# Mutations in a minibinder designed against a bacterial flavohemoprotein

The target was a flavohemoprotein from Gammaproteobacteria, possibly a single domain of the full protein. The binder was a helical minibinder of 85 residues. Every structure and outcome below was computed rather than measured, so all statements about binding are predictions.

Target sequence: MLPHQHHLVRESWKKLSPIRDTAAELFYQRLFSVYPELAPMFKGDMKVQGEKLMQMLDKAVDSLENMESSIEPLKQAGRAHRSYGVNEEDYEKFANCLFWTMKEGLGKAFDAPTREAWANTYATLSSIMIEGANYNKLPDSASIGKLPWLKRILGKAHAVLPVSLR

Starting binder: DEDESIEERFQRARRRFREQVNPDVPASRILLAFARAEGLPELARYIESSLSSSSPDFEAVFREAARYNPEGADFALSFLRSLRR

The predicted pose of the binder on its target:
């Protein structure tokens, strides 16, 4: 990931972080409206779930400064998500709702370069999490080539027309 | 735009969701998901049938879900409350 993409992610996150409770509520409204089948894997109060989401995003942004020290914690987070019932394909569903939420809040500031930076960040972190969860042991291949949803997300960003998102 | 704060944009998006979507619809779909996950096929069929109606009785859907799947009903209520009620 390029240094300017780290900057785009950090700067856009600085704008969203002060209103994190509202952002979390909108994310879960979108998630459960579009993918209600995901609701049973979540337990407890929606406010508590929102706080956990925002803490995870804080850590994700911080991990850009020191990826090596983040690898094992991310793998552990991936194992925990699998134990909650998160499937590999659910990571795309989460990404779609997250980027929709960011677009709603940032508006024109969530432009194509910023969306691409977030997509690359999400793909990097989620690939480490998926590897740690070990959904299917690969014989010899790197797991990055197994993420066809990354091409779909990047293709939407390159289309310059996120109209399908609202 | 630049005159509107990010907080104002989020608040407008929340109001738009509430004004454009009856929140009882996604809440009932959540109840359906819980009924399926908990292995309650009779409740799931009831909820599916109600949602297919031209005028669903959402109060009855919630009442039956609360009777047979109180955990799913509690989650769906938490979802509704997160919409600022």

The site was largely helical. Binder helix 1 lay across target I19, T22, L26 and G105, flanked by the acidic E25 and E104. Binder helices 2 and 5 covered a mostly nonpolar patch containing target F32, P36, A39, P40 and M46. Each mutant was made from and compared with the best design so far, called the template. All mutations were in the binder.

## A33→I + F75→Y + L83→A

A33→I + F75→Y + L83→A scored far below the template and could not be placed reliably on the target. Binder A33 had rested against target E37 and P40, F75 against F32, A39, F42 and M46, and L83 against Q29. Crowding by isoleucine or burial of the tyrosine hydroxyl may have contributed.

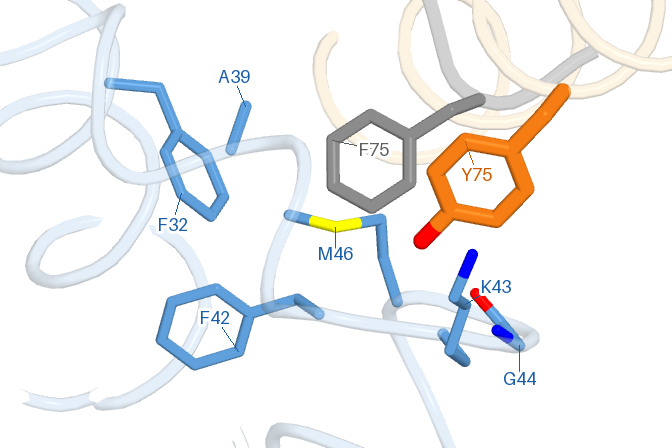
F75→Y overlaid on the template's pose near target F32, A39, F42 and M46, with the old side chain gray, the new one orange and target residues blue. The close-ups each come from a single predicted structure, whose polar contacts are dashed; the text goes by what most predictions agree on, which may be fewer bonds.

## E7→D + R16→A + F34→M

E7→D + R16→A + F34→M was a much poorer predicted binder, with no dependable pose. Binder E7 had touched target I19, and F34 had covered A39 and P40. Alanine could not retain R16's salt bridge to target E104, one plausible cost among the changes.

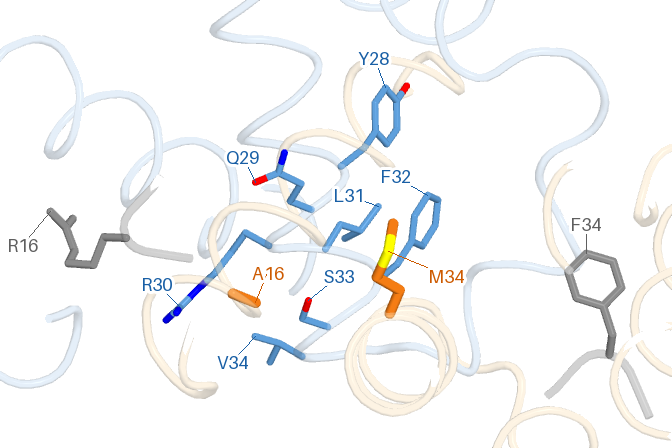
F34→M + R16→A overlaid on the template's pose, with target Q29, R30, F32 and S33.

## A33→G

A33→G alone scored below the template. Alanine had fitted against target E37 and P40, whereas glycine only grazed them and P36. The methyl group probably both filled a small space and stabilized helix 2.

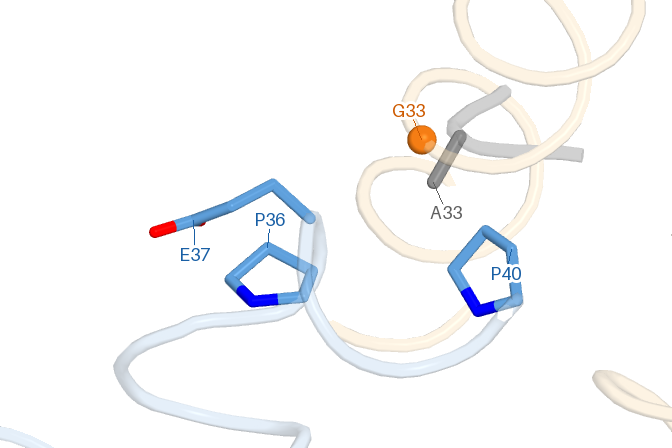
A33→G beside target P36, E37 and P40.

## R16→M + Q20→N + F79→I

With R16→M + Q20→N + F79→I, the design fell far below the template and its placement became uncertain. The mutations removed the charge that paired with target E104 and the ring that lay against target F32, and either loss could have mattered. Binder Q20 had made no consistent contact.

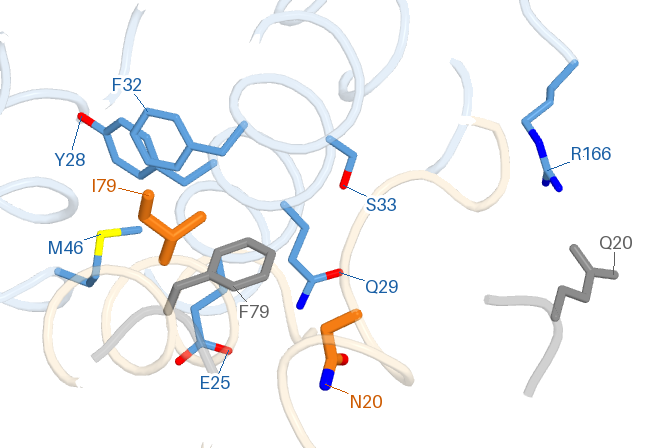
F79→I + Q20→N overlaid on the template's pose, with target Q29, F32, S33 and M46.

## E7→P + P26→Y + A33→L

E7→P + P26→Y + A33→L also scored far below the template, without a credible pose. Proline may have distorted helix 1 near target I19. Tyrosine and leucine added bulk where small residues had met target S33, E37 and P40.

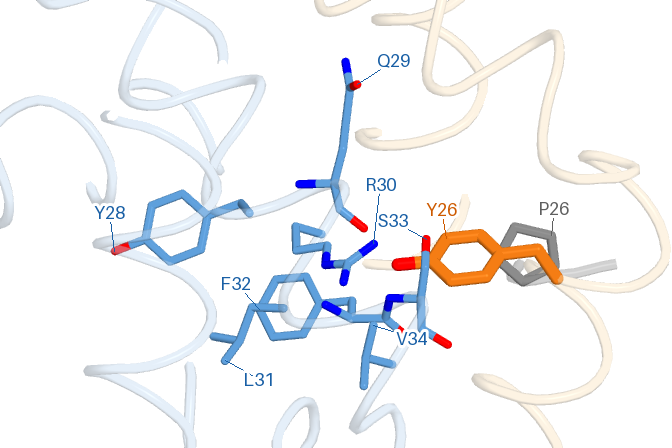
P26→Y overlaid on the template's pose, with target Q29, F32 and S33.

## F10→Y + Q20→L + F75→L

A much poorer predicted binder resulted from F10→Y + Q20→L + F75→L, and no reliable complex emerged. Binder F10 had nestled among target L16, I19, T22, A23, L26, T101 and G105, where a hydroxyl might fit badly. However, F75 lost its ring beside target F32 at the same time, and Q20 became nonpolar, leaving the cause unresolved.

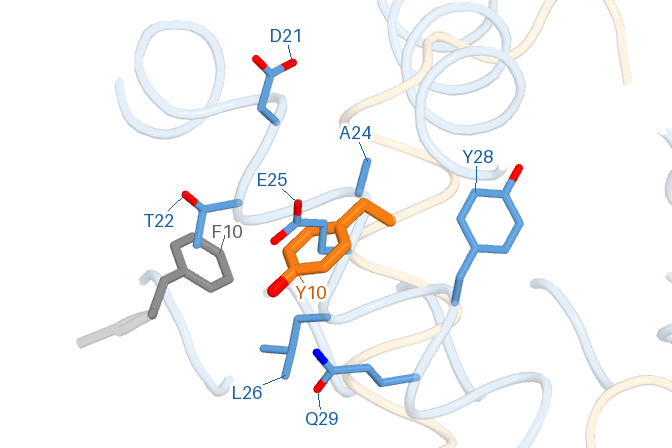
F10→Y overlaid on the template's pose, with target T22, E25 and L26.

## R9→F + F10→K + F75→W

R9→F + F10→K + F75→W scored about level with the template, which was retained. The binder shifted, and F9 took over much of F10's former surface, including target I19, T22 and L26. Binder K10 formed a salt bridge with target E25, as did R12 with E104, while W75 hydrogen-bonded to the backbone of target F42. These gains apparently offset losses at binder I6 and E7 and R9's hydrogen bond to the target G105 backbone.

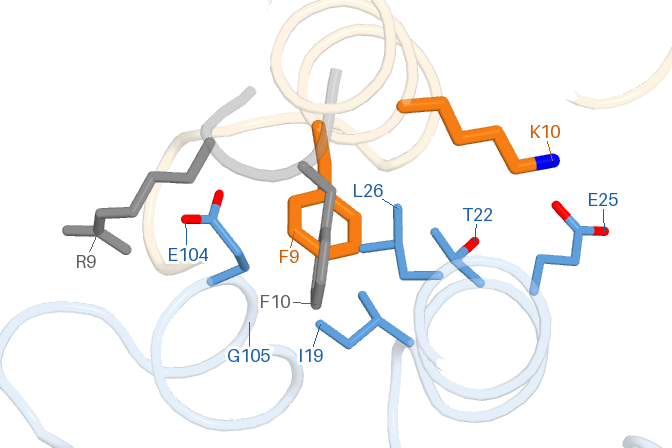
F10→K + R9→F, with the old binder overlaid on the new pose, near target I19, T22, E25 and L26.

## F17→I

F17→I was a better predicted binder and became the template. Phenylalanine had touched target S33, whereas isoleucine settled against Q29, R30 and W100. Binder A13 also reached target W100 and R14 hydrogen-bonded to Q29, although some contacts, including S78's hydrogen bond to target M46, disappeared. The smaller, branched side chain may have let helix 1 seat more snugly.

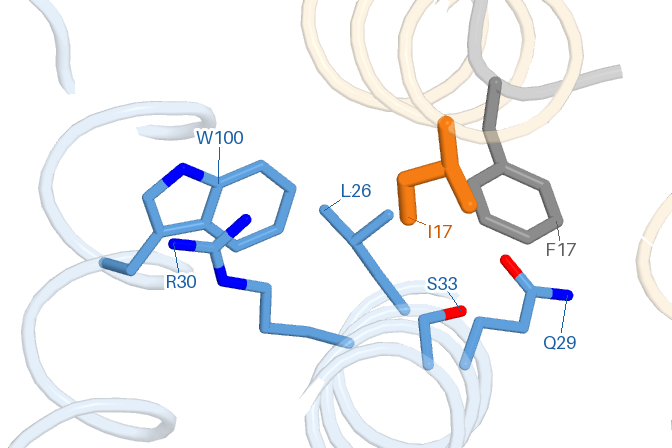
F17→I among target Q29, R30, S33 and W100.

## E7→K + F10→L + I30→V

E7→K + F10→L + I30→V left predicted binding essentially unchanged and was not carried forward. Leucine kept most of F10's partners, though not target L16 or T101. Binder V30 still met target P36 and A39, and K7 leaned on I19. Hydrogen bonds from binder R9 and R14 were lost, but smaller nonpolar side chains seemed tolerable in this combination.

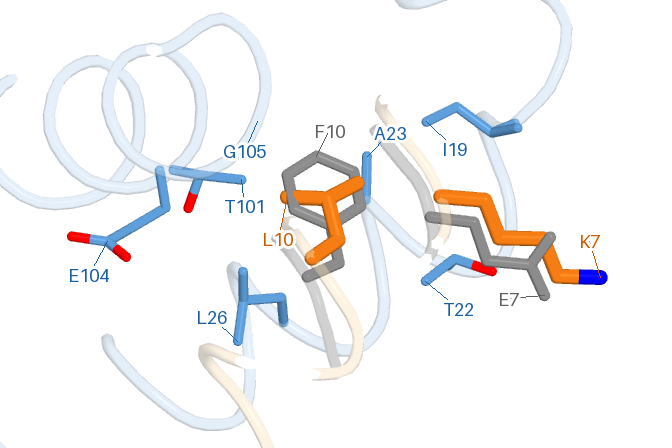
F10→L + E7→K near target I19, T22, L26 and G105.

## F79→R

On its own, F79→R scored far below the template. Phenylalanine had contacted target Q29 and F32. Arginine kept F32 and hydrogen-bonded to the F42 backbone, but binder A13, R14 and P26 lost contacts. A charge was probably costly in this nonpolar patch, despite the new bond.

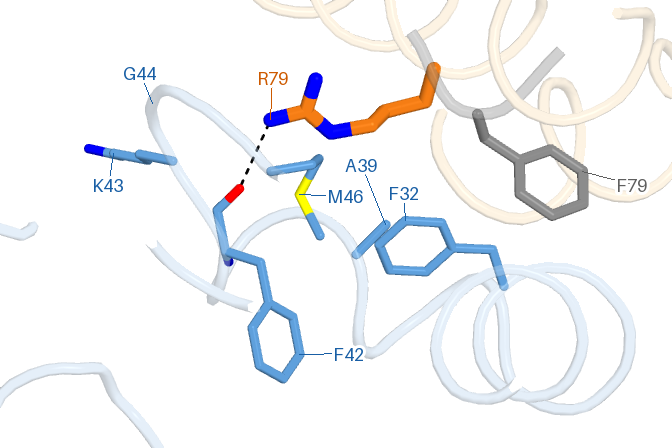
F79→R, with the old binder overlaid on the new pose, near target F32, A39, F42 and M46.

## R29→Y

R29→Y made a far poorer predicted binder that lacked a trustworthy pose. Binder R29 had lain against target P36, a contact too modest to explain the size of the effect. Arginine's flexibility or charge may have mattered.

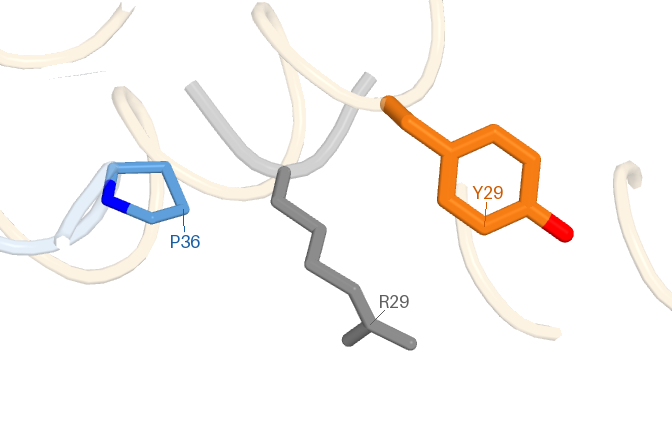
R29→Y overlaid on the template's pose beside target P36.

## R16→L + R29→S + E71→V

R16→L + R29→S + E71→V scored far below the template, and its position on the target was unresolved. It gave up the arginines that had met target E104 and P36, along with a glutamate that had only brushed K43. The result fitted earlier losses involving these arginines but isolated neither.

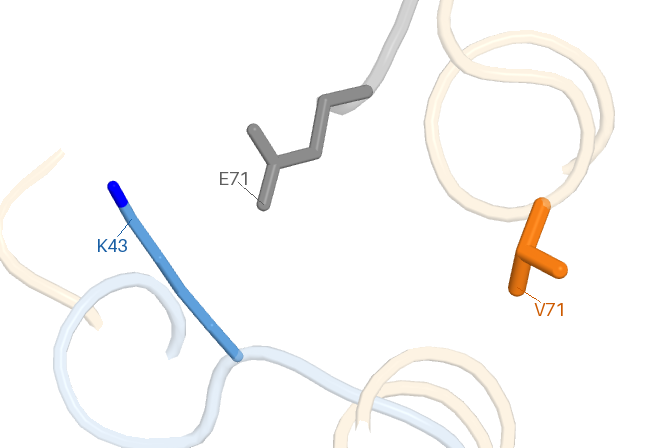
E71→V overlaid on the template's pose beside target K43.

## I17→F + V25→E + S28→V

I17→F + V25→E + S28→V scored below the template. The restored phenylalanine kept isoleucine's partners, target Q29, R30 and W100, but binder I6, F10 and A13 lost contacts. Binder positions 25 and 28 stayed off the interface. This was consistent with isoleucine seating helix 1 better, although the other mutations could have contributed.

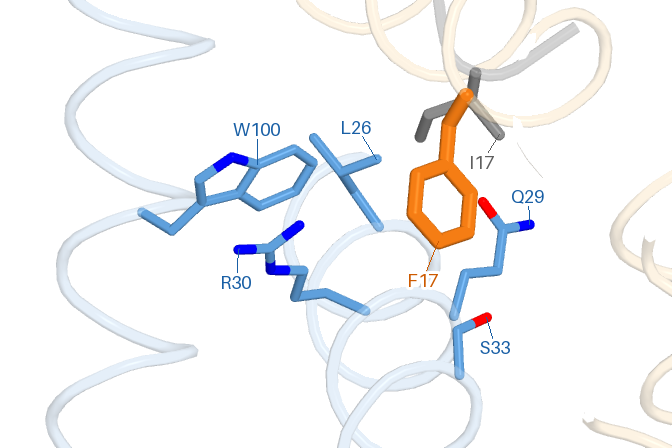
I17→F among target L26, Q29, R30 and W100.

## A13→G + P26→A + S78→A

A13→G + P26→A + S78→A scored above the template and replaced it, with all these mutations joining F17→I. Glycine only skimmed target L26, W100 and E104, which alanine had contacted, and the new alanines made no lasting contact with S33 or M46. Elsewhere, binder R16 lay against target E104, Q20 hydrogen-bonded to R30 and I30 regained F32. Glycine may have allowed a closer approach and the alanines may have steadied their helices, but their effects were not separated.

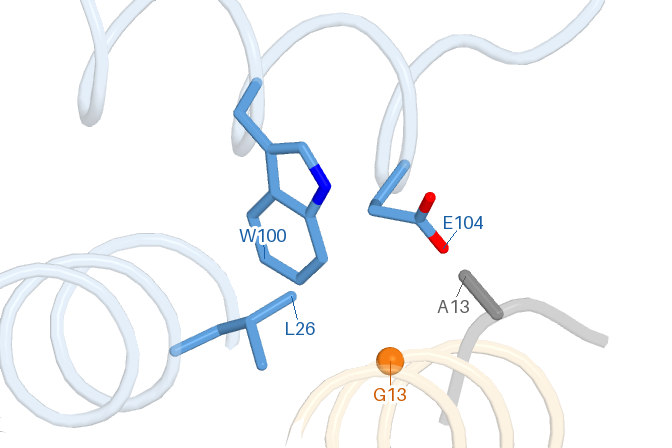
A13→G facing target L26, W100 and E104.

## R9→L + E38→L + L83→R

R9→L + E38→L + L83→R was a much poorer predicted binder and yielded no convincing pose. Leucines could replace neither R9's hydrogen bond to the target G105 backbone nor E38's salt bridges to target K43 and R152. Arginine also added charge where L83 had grazed target Q29 and S33. No single cause stood out.

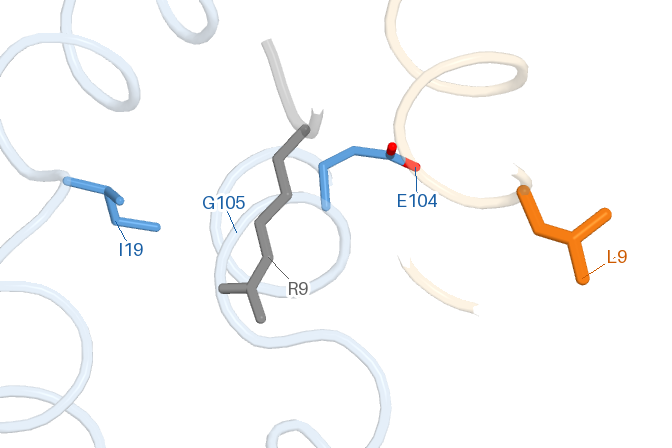
R9→L overlaid on the template's pose near target I19, E104 and G105.

## D1→W + E38→Y + S82→A

D1→W + E38→Y + S82→A scored about the same as the template and was not adopted. Tyrosine gave up E38's salt bridges, and A82 kept only its backbone hydrogen bond to target Q29. Binder W1 made a new contact with target K108, possibly compensating. The E38 salt bridges therefore appeared dispensable in this combination.

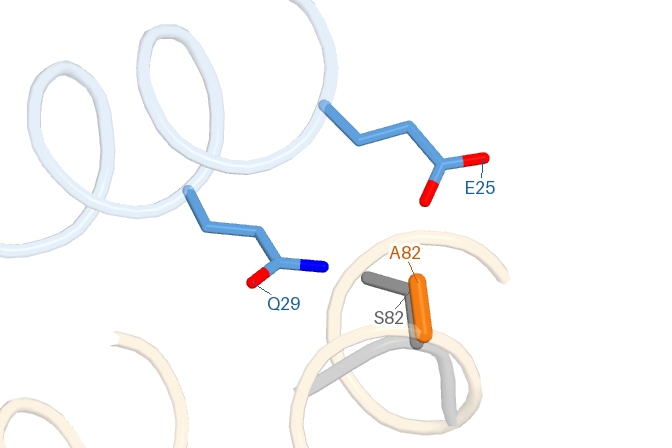
S82→A near target E25 and Q29.

## R14→E + Y68→M + F75→L

R14→E + Y68→M + F75→L yielded a poorer predicted binder. Binder E14 hydrogen-bonded to target Q29 but sat close to E25, probably causing repulsion. Methionine lost Y68's hold on target V160, L161 and P162, while L75 kept F32 and M46 but exchanged A39 for F42. Any of these could have contributed.

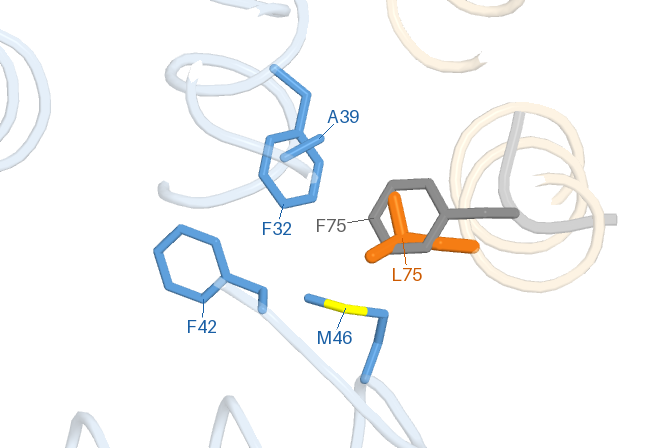
F75→L among target F32, A39, F42 and M46.

## The final design

The best design carried A13→G + F17→I + P26→A + S78→A. It scored far above the starting binder, and its interface was predicted with confidence.

Final binder: DEDESIEERFQRGRRRIREQVNPDVAASRILLAFARAEGLPELARYIESSLSSSSPDFEAVFREAARYNPEGADFALAFLRSLRR

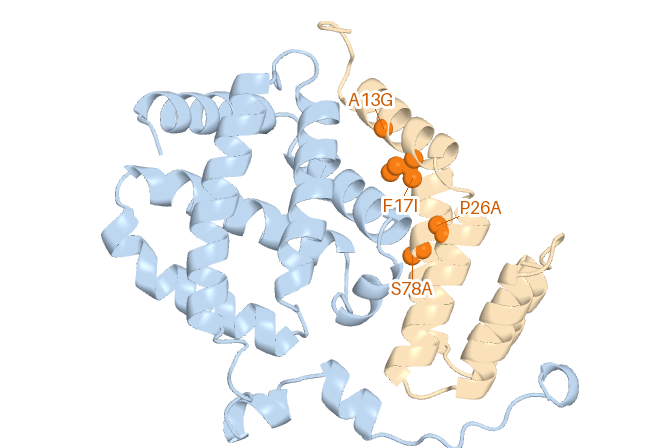
The final complex, with the target pale blue, the binder pale orange and side chains that differ from the start as orange spheres.

## What the predictions favored

On helix 1, the predictions favored isoleucine at binder position 17, against target Q29, R30 and W100, the only gain traced to a single mutation. Arginines at 12 and 16 paired with target E104, and R9 bonded to the G105 backbone. Every mutant lacking R16 fared badly, though each carried other mutations. Position 10 was more adaptable, touching only target T22 in the final model. Glycine at 13 and alanines at 26 and 78 were favored as a group.

The patch around target F32, A39, P40 and M46 suited nonpolar side chains: binder I30, A33, F34 and aromatic rings at 75 and 79. Binder R29 was preferred beside target P36. At the edge, Y68 covered the target's V160–P162 loop, and E38 made apparently replaceable salt bridges.

The clearest changes to avoid were arginine at binder position 79, tyrosine at 29 and glycine at 33. Combined mutations also argued, less firmly, against bulk at 33 and an acidic residue at 14, near target E25.